Biochemist: The target is the RBD domain of human Regulator of G-protein signaling 12: KHCCIHLPDGTSCVVAVKAGFSIKDILSGLCERHGINGAAADLFLVGGDKPLVLHQDSSILESRDLRLEKR

The starting binder is an antibody Fv: VH: QVQLQQSGPRLVRPSQTLSLTCAISGDSISFLLIGWSWIRQSPSRGLEWLGRTYYKSSWQDDYAVSVKSRITVNPDTSRNQFTLQLNSVTPEDTALYYCARIDLLKLLNDYAFEYWGQGTLVTVSS VL: QSALTQPASVSGSPGQSITISCTGTSSNIGDDNDVSWYQQHPDKAPKVLLYEVSKAHSGVSSRFSGSKSGNTASLTISGLQAEDQADYHCSSEVNSKTYVFGGGTKLTVL

Predicted structure:
């Protein structure tokens, strides 16, 4: 169970989405690994303009295409 | 560049506590969603995952059912290391003990135990 | 007793193919369980070969392949070479929290 996240530098990664990990857990962990300030970053669906609600369970992101943006 | 270096005693008497340390270099123990794990190996049981600790908003622990009543895995952020404590040991706990690292977030290259310590053979005997 | 069942030993000749099985239950080798395979030479720590059933870890030869059918995962080594003589271990992640291993298989290359 995975999602794809496009990073600000133009690269992308595939990350696990699991029950018990929130979207915030995913964002924070990914930002830390890529040297991005997670407190100043949001996740969006590709093609969407609303930031995702971070406290939701990450399993709802299964098979989704996302982008990470710095504010 | 991640390296895991183990230390601890090699002989422990029955009923005592087995304590081992795994020092981490090339990585921070406080990195989010990294499983800092202990795995042991014996001729009779092969490889056996014992448990882990990892950080997300607080320290989390997961332990194998077989040892859950006796095991503690503790992070030590000031020394960048983690420990295994296994209480009330018997000769059946004699094994080669490994610490190991697994990235709980990314699947492309790290959803397996890629980094292992050098192993510590612990004998439980009178 | 190991949670996953592997044959204790297998053998093959150079150039042949062999397959090592790893059998569990629906709770530890089912649709949602990721299976990994490790190679271990004497006096060394295990080294990851495959993860997520069939995906090769970086630098692993294409001679190593994996599959899963029902509650059985399989590691196939084609074109056997002398250096393939080692112990092989399967593992599975259970409930996204814990891991179980097979008892290990000693491969002898004749």
């Amino acid at each position: 169970k995975h999602c794809c996240i496009h990073l600000p530098d133009g690269t992308s990664c595939v990350v696990a989405v699991k029950a018990g990990f929130s979207i915030k857990d995913i964002l924070s962990g990914l930002c830390e690994r890529h040297g991005i300030n997670g407190a100043a970053a949001d996740l969006f669906l590709v093609g969407g303009d609303k930031p995702l609600v971070l406290h939701q369970d990450s399993s709802i992101l299964e098979s989704r295409d996302l982008r990470l943006e710095k504010r | 560049q991640v390296q895991l270096q183990q230390s601890g005693p090699r002989l422990v008497r029955p009923s005592q506590t087995l304590s081992l340390t795994c020092a981490i270099s090339g990585d921070s123990i406080s990195f989010l969603l990294i499983g800092w794990s202990w795995i042991r190996q014996s001729p009779s049981r092969g490889l056996e995952w014992l448990g882990r600790t990892y950080y997300k908003s607080s320290w989390q622990d997961d332990y194998a059912v077989s040892v859950k009543s006796r095991i503690t895995v503790n992070p030590d952020t000031s020394r960048n290391q983690f420990t295994l404590q296994l209480n009330s040991v018997t000769p059946e706990d004699t094994a080669l003990y490994y610490c190991a690292r697994i990235d709980l977030l990314k699947l492309l290259n790290d959803y397996a135990f890629e980094y292992w310590g050098q192993g510590t053979l612990v004998t439980v005997s009178s | 007793q190991s949670a996953l069942t592997q044959p204790a030993s297998v053998s093959g000749s150079p150039g042949q193919s062999i397959t090592i099985s790893c059998t569990g239950t629906s709770s530890n080798i089912g649709d949602d369980n990721d299976v990994s395979w490790y190679q271990q030479h004497p006096d060394k720590a295990p080294k990851v070969l495959l993860y997520e059933v069939s995906k090769a870890h970086s630098g692993v030869s294409s001679r190593f392949s994996g599959s899963k059918s029902g509650n059985t995962a399989s590691l196939t080594i084609s074109g056997l070479q002398a250096e393939d003589q080692a112990d092989y271990h399967c593992s599975s992640e259970v409930n996204s929290k814990t891991y179980v291993f097979g008892g290990g298989t000693k491969l002898t290359v004749l």

Where do they meet?

Structural biologist: Numbering each chain sequentially, with no antibody scheme, the target's site spans a helical face from Asp25 to His34, strand residues His2 and Val14 to Ala16, and loop residues including Lys1, Lys18 and Phe21. The structures and the binding outcomes drawn from them are all computed, not measured.

Biochemist: Is heavy-chain L32S, in CDR-H1, bad news for binding?

Structural biologist: Yes, it is predicted to be very bad news. The leucine rests against target Ser28, Gly29 and Glu32, while its backbone hydrogen-bonds to Glu32 and Arg33. The serine mutant cannot be placed reliably, perhaps because so short a side chain leaves that helical surface uncovered.

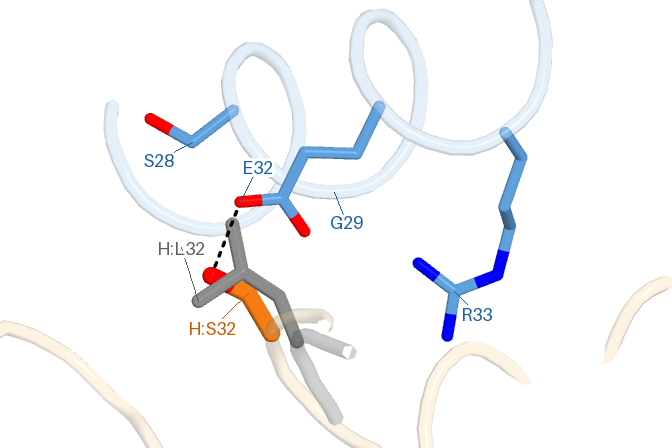
Heavy-chain L32S, with the old side chain gray, the new one orange, and target Ser28, Gly29, Glu32 and Arg33 blue. These views use one predicted model apiece and draw its polar contacts as dashes; the text counts only contacts that most of the models share.

Biochemist: Does heavy-chain S30Y, in the same loop, weaken binding?

Structural biologist: Yes, predicted binding falls sharply. The serine only grazes target Glu32, and tyrosine gives no dependable pose. That slight contact does not explain the loss.

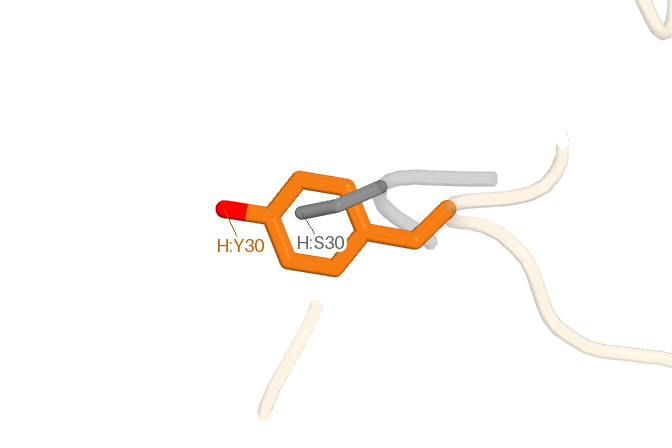
Heavy-chain S30Y, with no target residue close enough to be drawn.

Biochemist: Does heavy-chain L32Y reduce the hold on the target?

Structural biologist: Yes, the modelled hold is reduced. Tyrosine reaches target Asp25 with a hydrogen bond but stops packing against Glu32. Among other losses, heavy-chain Lys56 gives up its salt bridge to that aspartate, so the new bond may come at the expense of a better one.

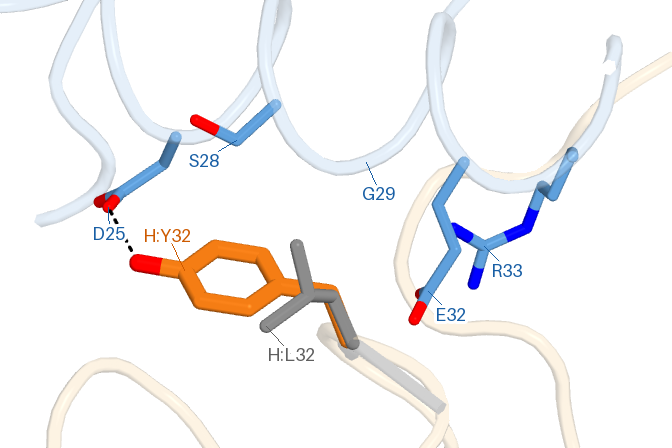
Heavy-chain L32Y beside target Asp25, Ser28, Gly29, Glu32 and Arg33.

Biochemist: Is heavy-chain L32W bad news?

Structural biologist: Yes, expected binding is far worse. Leucine's fit against the target helix gives way to an uncertain placement of the antibody. The indole may be too bulky there.

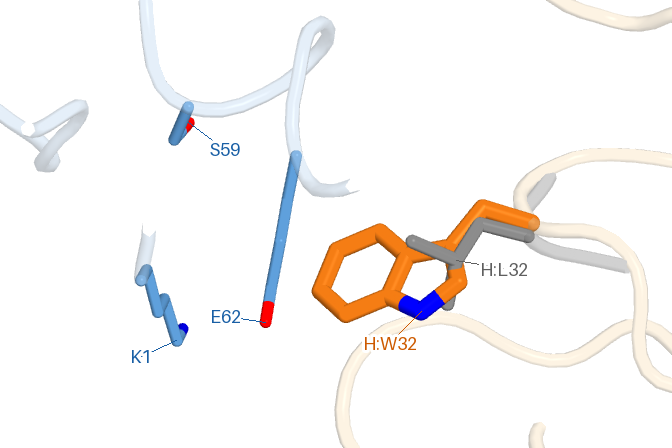
Heavy-chain L32W, with the old binder laid onto the new pose, near target Lys1, Ser59 and Glu62.

Biochemist: Does heavy-chain L107W, in CDR-H3, weaken binding?

Structural biologist: Yes, greatly, in the prediction. The leucine just brushes target Val14, and the mutant has no trustworthy pose to reveal a cause. The starting sequence remains the working design.

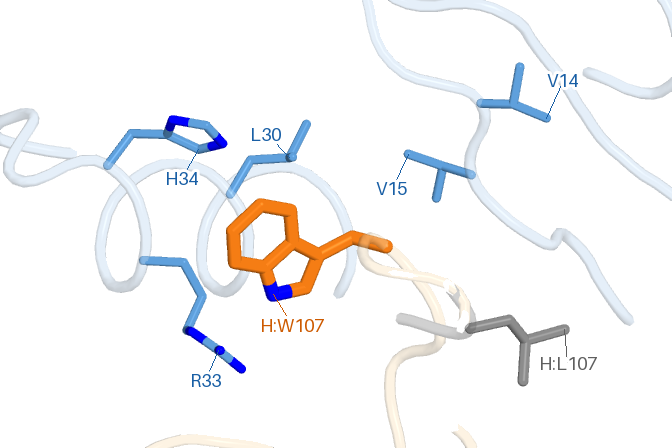
Heavy-chain L107W, with the old binder laid onto the new pose, near target Val14, Val15, Leu30, Arg33 and His34.

Biochemist: Does heavy-chain F31R, in CDR-H1, loosen the hold?

Structural biologist: No, the predicted hold becomes firmer. Phenylalanine lies against target Glu32, whereas arginine only skims Glu32 and Arg33. A positive charge near the glutamate may help, but no salt bridge appears, so the contacts leave the gain unexplained. F31R joins the working design.

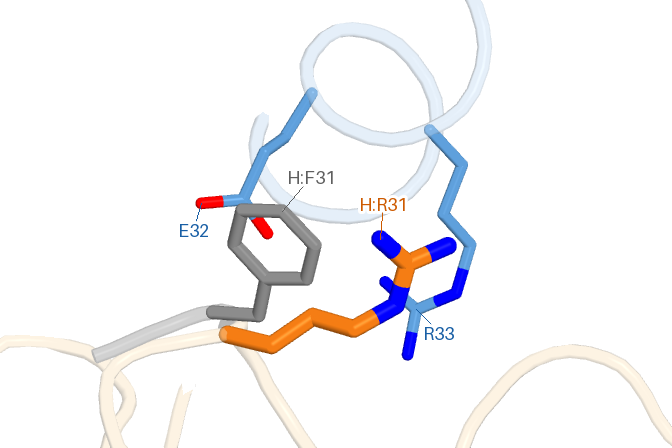
Heavy-chain F31R beside target Glu32 and Arg33.

Biochemist: Is heavy-chain K56H, in CDR-H2, bad news for that design?

Structural biologist: Yes, very bad news for computed binding. Lysine forms a salt bridge with target Asp25 and a hydrogen bond to the Gly20 backbone. Histidine touches target Phe21 and hydrogen-bonds to Asp25, but loses both of those links, probably because it is shorter and mostly uncharged.

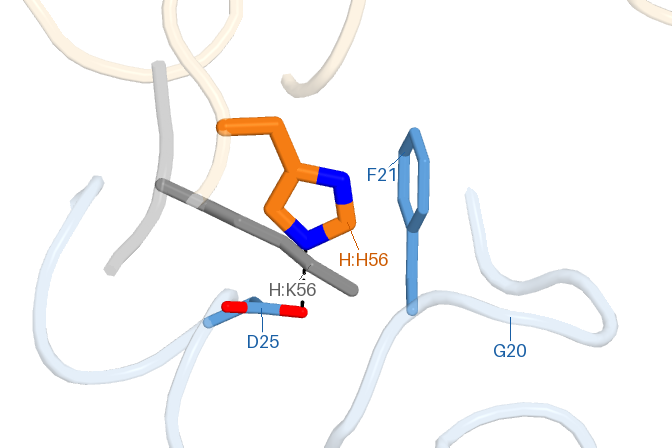
Heavy-chain K56H beside target Gly20, Phe21 and Asp25.

Biochemist: Does light-chain E93Q, in CDR-L3, weaken binding?

Structural biologist: No, predicted binding looks unaffected. Neutral glutamine loses the salt bridge to target Lys18, but heavy-chain Asp110 forms one with that lysine, which may compensate. The working design keeps glutamate.

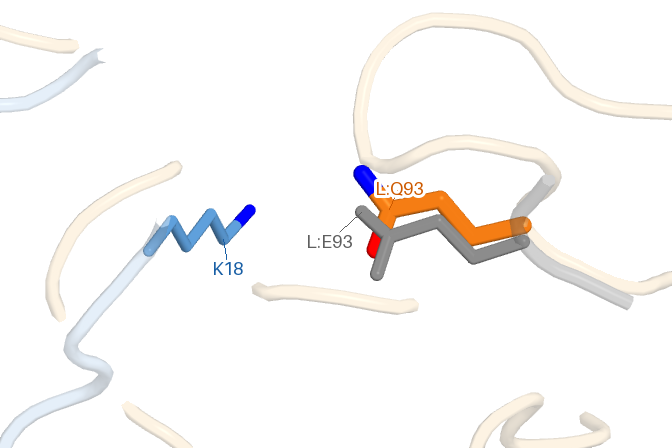
Light-chain E93Q beside target Lys18.

Biochemist: Does heavy-chain L32H reduce the hold?

Structural biologist: Probably, though the prediction leaves some doubt. Histidine keeps the backbone bonds and adds a hydrogen bond to target Glu32, but no longer covers Ser28 and Gly29. A polar ring may follow that surface less well than leucine, which stays.

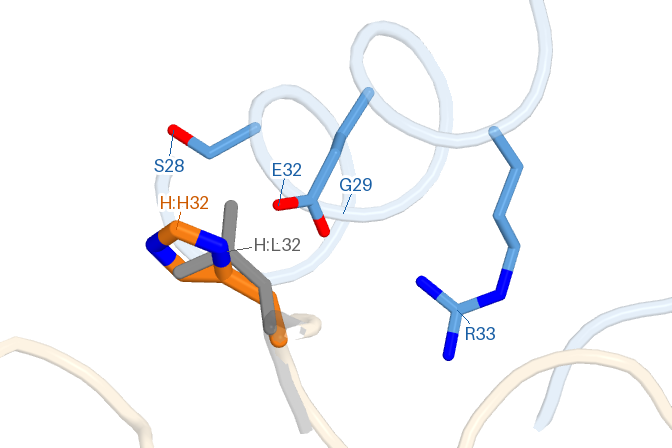
Heavy-chain L32H beside target Ser28, Gly29, Glu32 and Arg33.

Biochemist: Is heavy-chain K106F, in CDR-H3, bad news?

Structural biologist: No, it is predicted to be good news. Lysine makes only glancing contact with target Val14 and Val15, while phenylalanine settles against Val15, Leu30 and Arg33. Removing a positive charge beside a hydrophobic patch and an arginine plausibly helps. The working design now carries heavy-chain F31R/K106F.

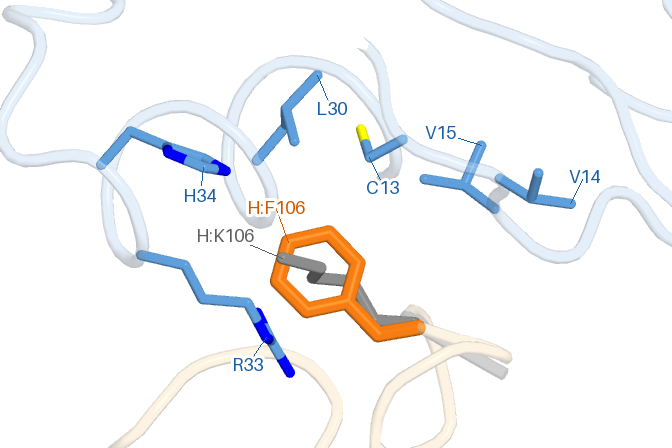
Heavy-chain K106F among target Cys13, Val14, Val15, Leu30, Arg33 and His34.

Biochemist: Does heavy-chain L32K weaken binding?

Structural biologist: No, modelled binding looks about the same. Lysine preserves the packing against target Ser28, Gly29 and Glu32 and adds a hydrogen bond to Ser28. Its flexible hydrocarbon stem seems to stand in for leucine. With no clear gain, the substitution is not carried forward.

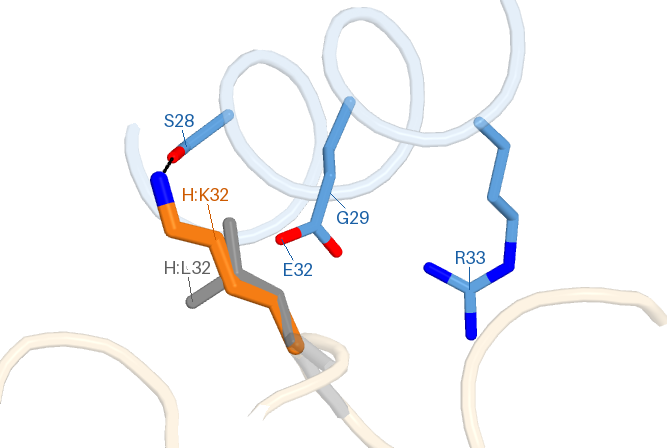
Heavy-chain L32K beside target Ser28, Gly29, Glu32 and Arg33.

Biochemist: Does light-chain S96T, in CDR-L3, lessen the hold?

Structural biologist: Yes, the computed hold is reduced. Threonine sits against target Lys18 as serine does, and even adds a hydrogen bond to the Ala19 backbone. The contacts do not account for the decline, and serine stays.

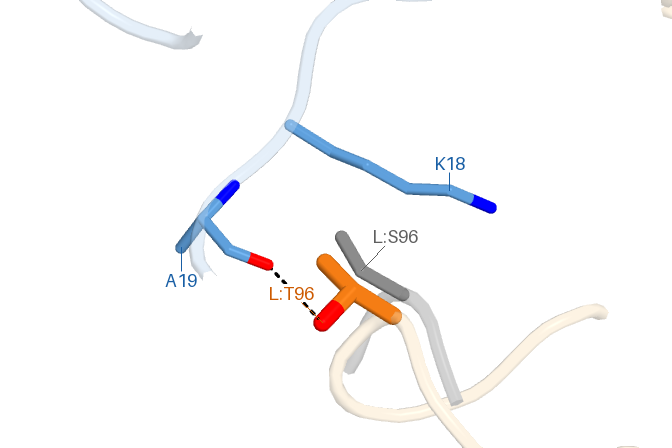
Light-chain S96T beside target Lys18 and Ala19.

Biochemist: Is heavy-chain L32T bad news?

Structural biologist: Yes, predicted binding is much worse. Threonine hydrogen-bonds to target Glu32, but of leucine's three packing partners it retains only Gly29. Heavy-chain Arg31 also comes close to the like-charged target Arg33. A short side chain branched near the backbone apparently covers too little of the helix.

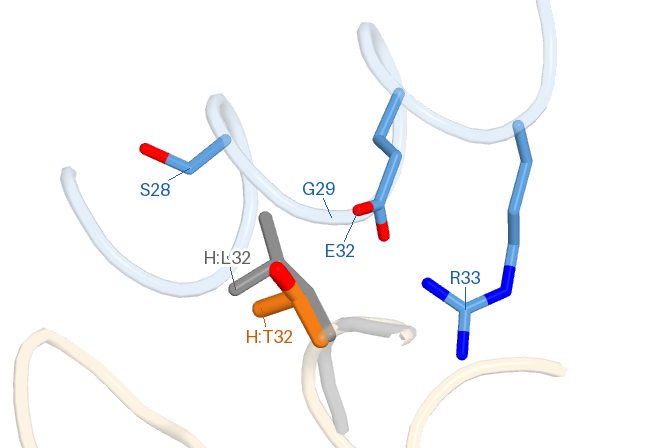
Heavy-chain L32T beside target Ser28, Gly29, Glu32 and Arg33.

Biochemist: Does light-chain E93Y weaken binding?

Structural biologist: Yes, it is expected to. Tyrosine leans on target Lys18 without pairing with its charge, and unlike the glutamine mutant, this one gains no replacement salt bridge. That may be the difference, although light-chain Ser96 also loses its packing against target Lys18, and heavy-chain Leu104 against target Phe21.

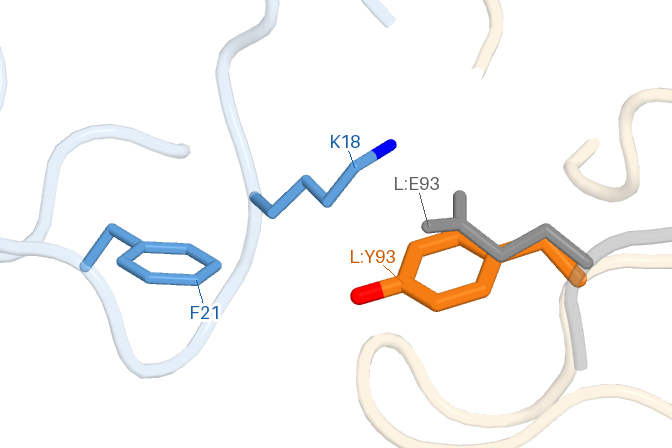
Light-chain E93Y beside target Lys18 and Phe21.

Biochemist: Does heavy-chain K56Q reduce the hold?

Structural biologist: Yes, the modelled hold is greatly reduced. Glutamine keeps the bond to the target's Gly20 backbone, but offers Asp25 a neutral hydrogen bond in place of a salt bridge. Light-chain Asp32 also loses its bridge to target Lys1. Together with the histidine mutant, this suggests that the positive charge at heavy-chain position 56 matters.

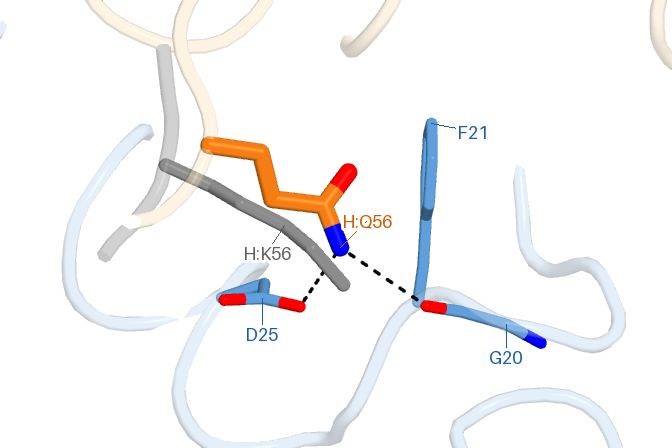
Heavy-chain K56Q beside target Gly20, Phe21 and Asp25.

Biochemist: Is heavy-chain F106G bad news?

Structural biologist: No, it is good news for predicted binding, and the substitution is kept. Glycine gives up the ring's contacts with target Val15, Leu30 and Arg33, but CDR-H3 rearranges. Heavy-chain Leu104 gains a backbone hydrogen bond to target Lys18, and heavy-chain Leu105 shifts from target Val15, Gly29 and Arg33 onto Ala16. Heavy-chain Leu107 now covers the vacated patch. Like phenylalanine, glycine avoids the original charge, and its flexibility may also let the neighboring leucines fit better.

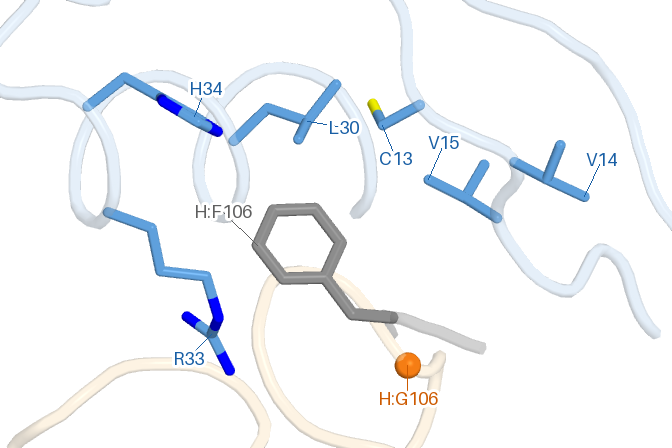
Heavy-chain F106G among target Cys13, Val14, Val15, Leu30, Arg33 and His34.

Biochemist: Which design comes out best overall?

Structural biologist: Heavy-chain F31R/K106G, which is predicted to bind far better than the start and has a confidently modelled interface. Its sequence is: VH: QVQLQQSGPRLVRPSQTLSLTCAISGDSISRLLIGWSWIRQSPSRGLEWLGRTYYKSSWQDDYAVSVKSRITVNPDTSRNQFTLQLNSVTPEDTALYYCARIDLLGLLNDYAFEYWGQGTLVTVSS VL: QSALTQPASVSGSPGQSITISCTGTSSNIGDDNDVSWYQQHPDKAPKVLLYEVSKAHSGVSSRFSGSKSGNTASLTISGLQAEDQADYHCSSEVNSKTYVFGGGTKLTVL

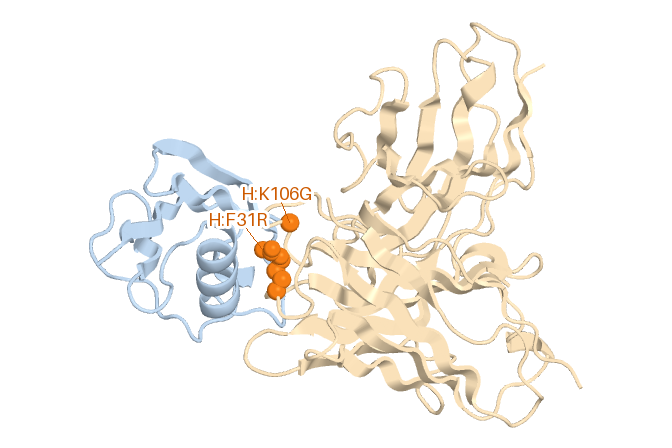
The whole final complex, with the target pale blue, the binder pale orange, and side chains that differ from the start as orange spheres.

Biochemist: What does this target want from a binder?

Structural biologist: The predictions favor a hydrophobic center ringed by complementary charges. Heavy-chain Leu33, Tyr54, Leu104 and Leu105 gather around target Phe21, while heavy-chain Leu107 covers target Val15, Gly29, Leu30 and Arg33. Around them, heavy-chain Lys56 and Asp103 pair with target Asp25 and Arg33, and light-chain Asp32 and Glu93 with target Lys1 and Lys18. Several of these positions are never substituted, so their roles rest on modelled contacts alone.

On the heavy chain, the predictions favor lysine at 56, an aliphatic stretch like that of leucine or lysine at 32, arginine over phenylalanine at 31, and glycine at 106. They disfavor short or aromatic side chains at 32, loss of the charge at 56 and, at least in the starting design, tyrosine at 30 or tryptophan at 107. On the light chain, they prefer serine to threonine at 96, and glutamate or glutamine to tyrosine at 93, with an acidic partner remaining near target Lys18. An added hydrogen bond is not expected to repay lost helix packing or a lost salt bridge.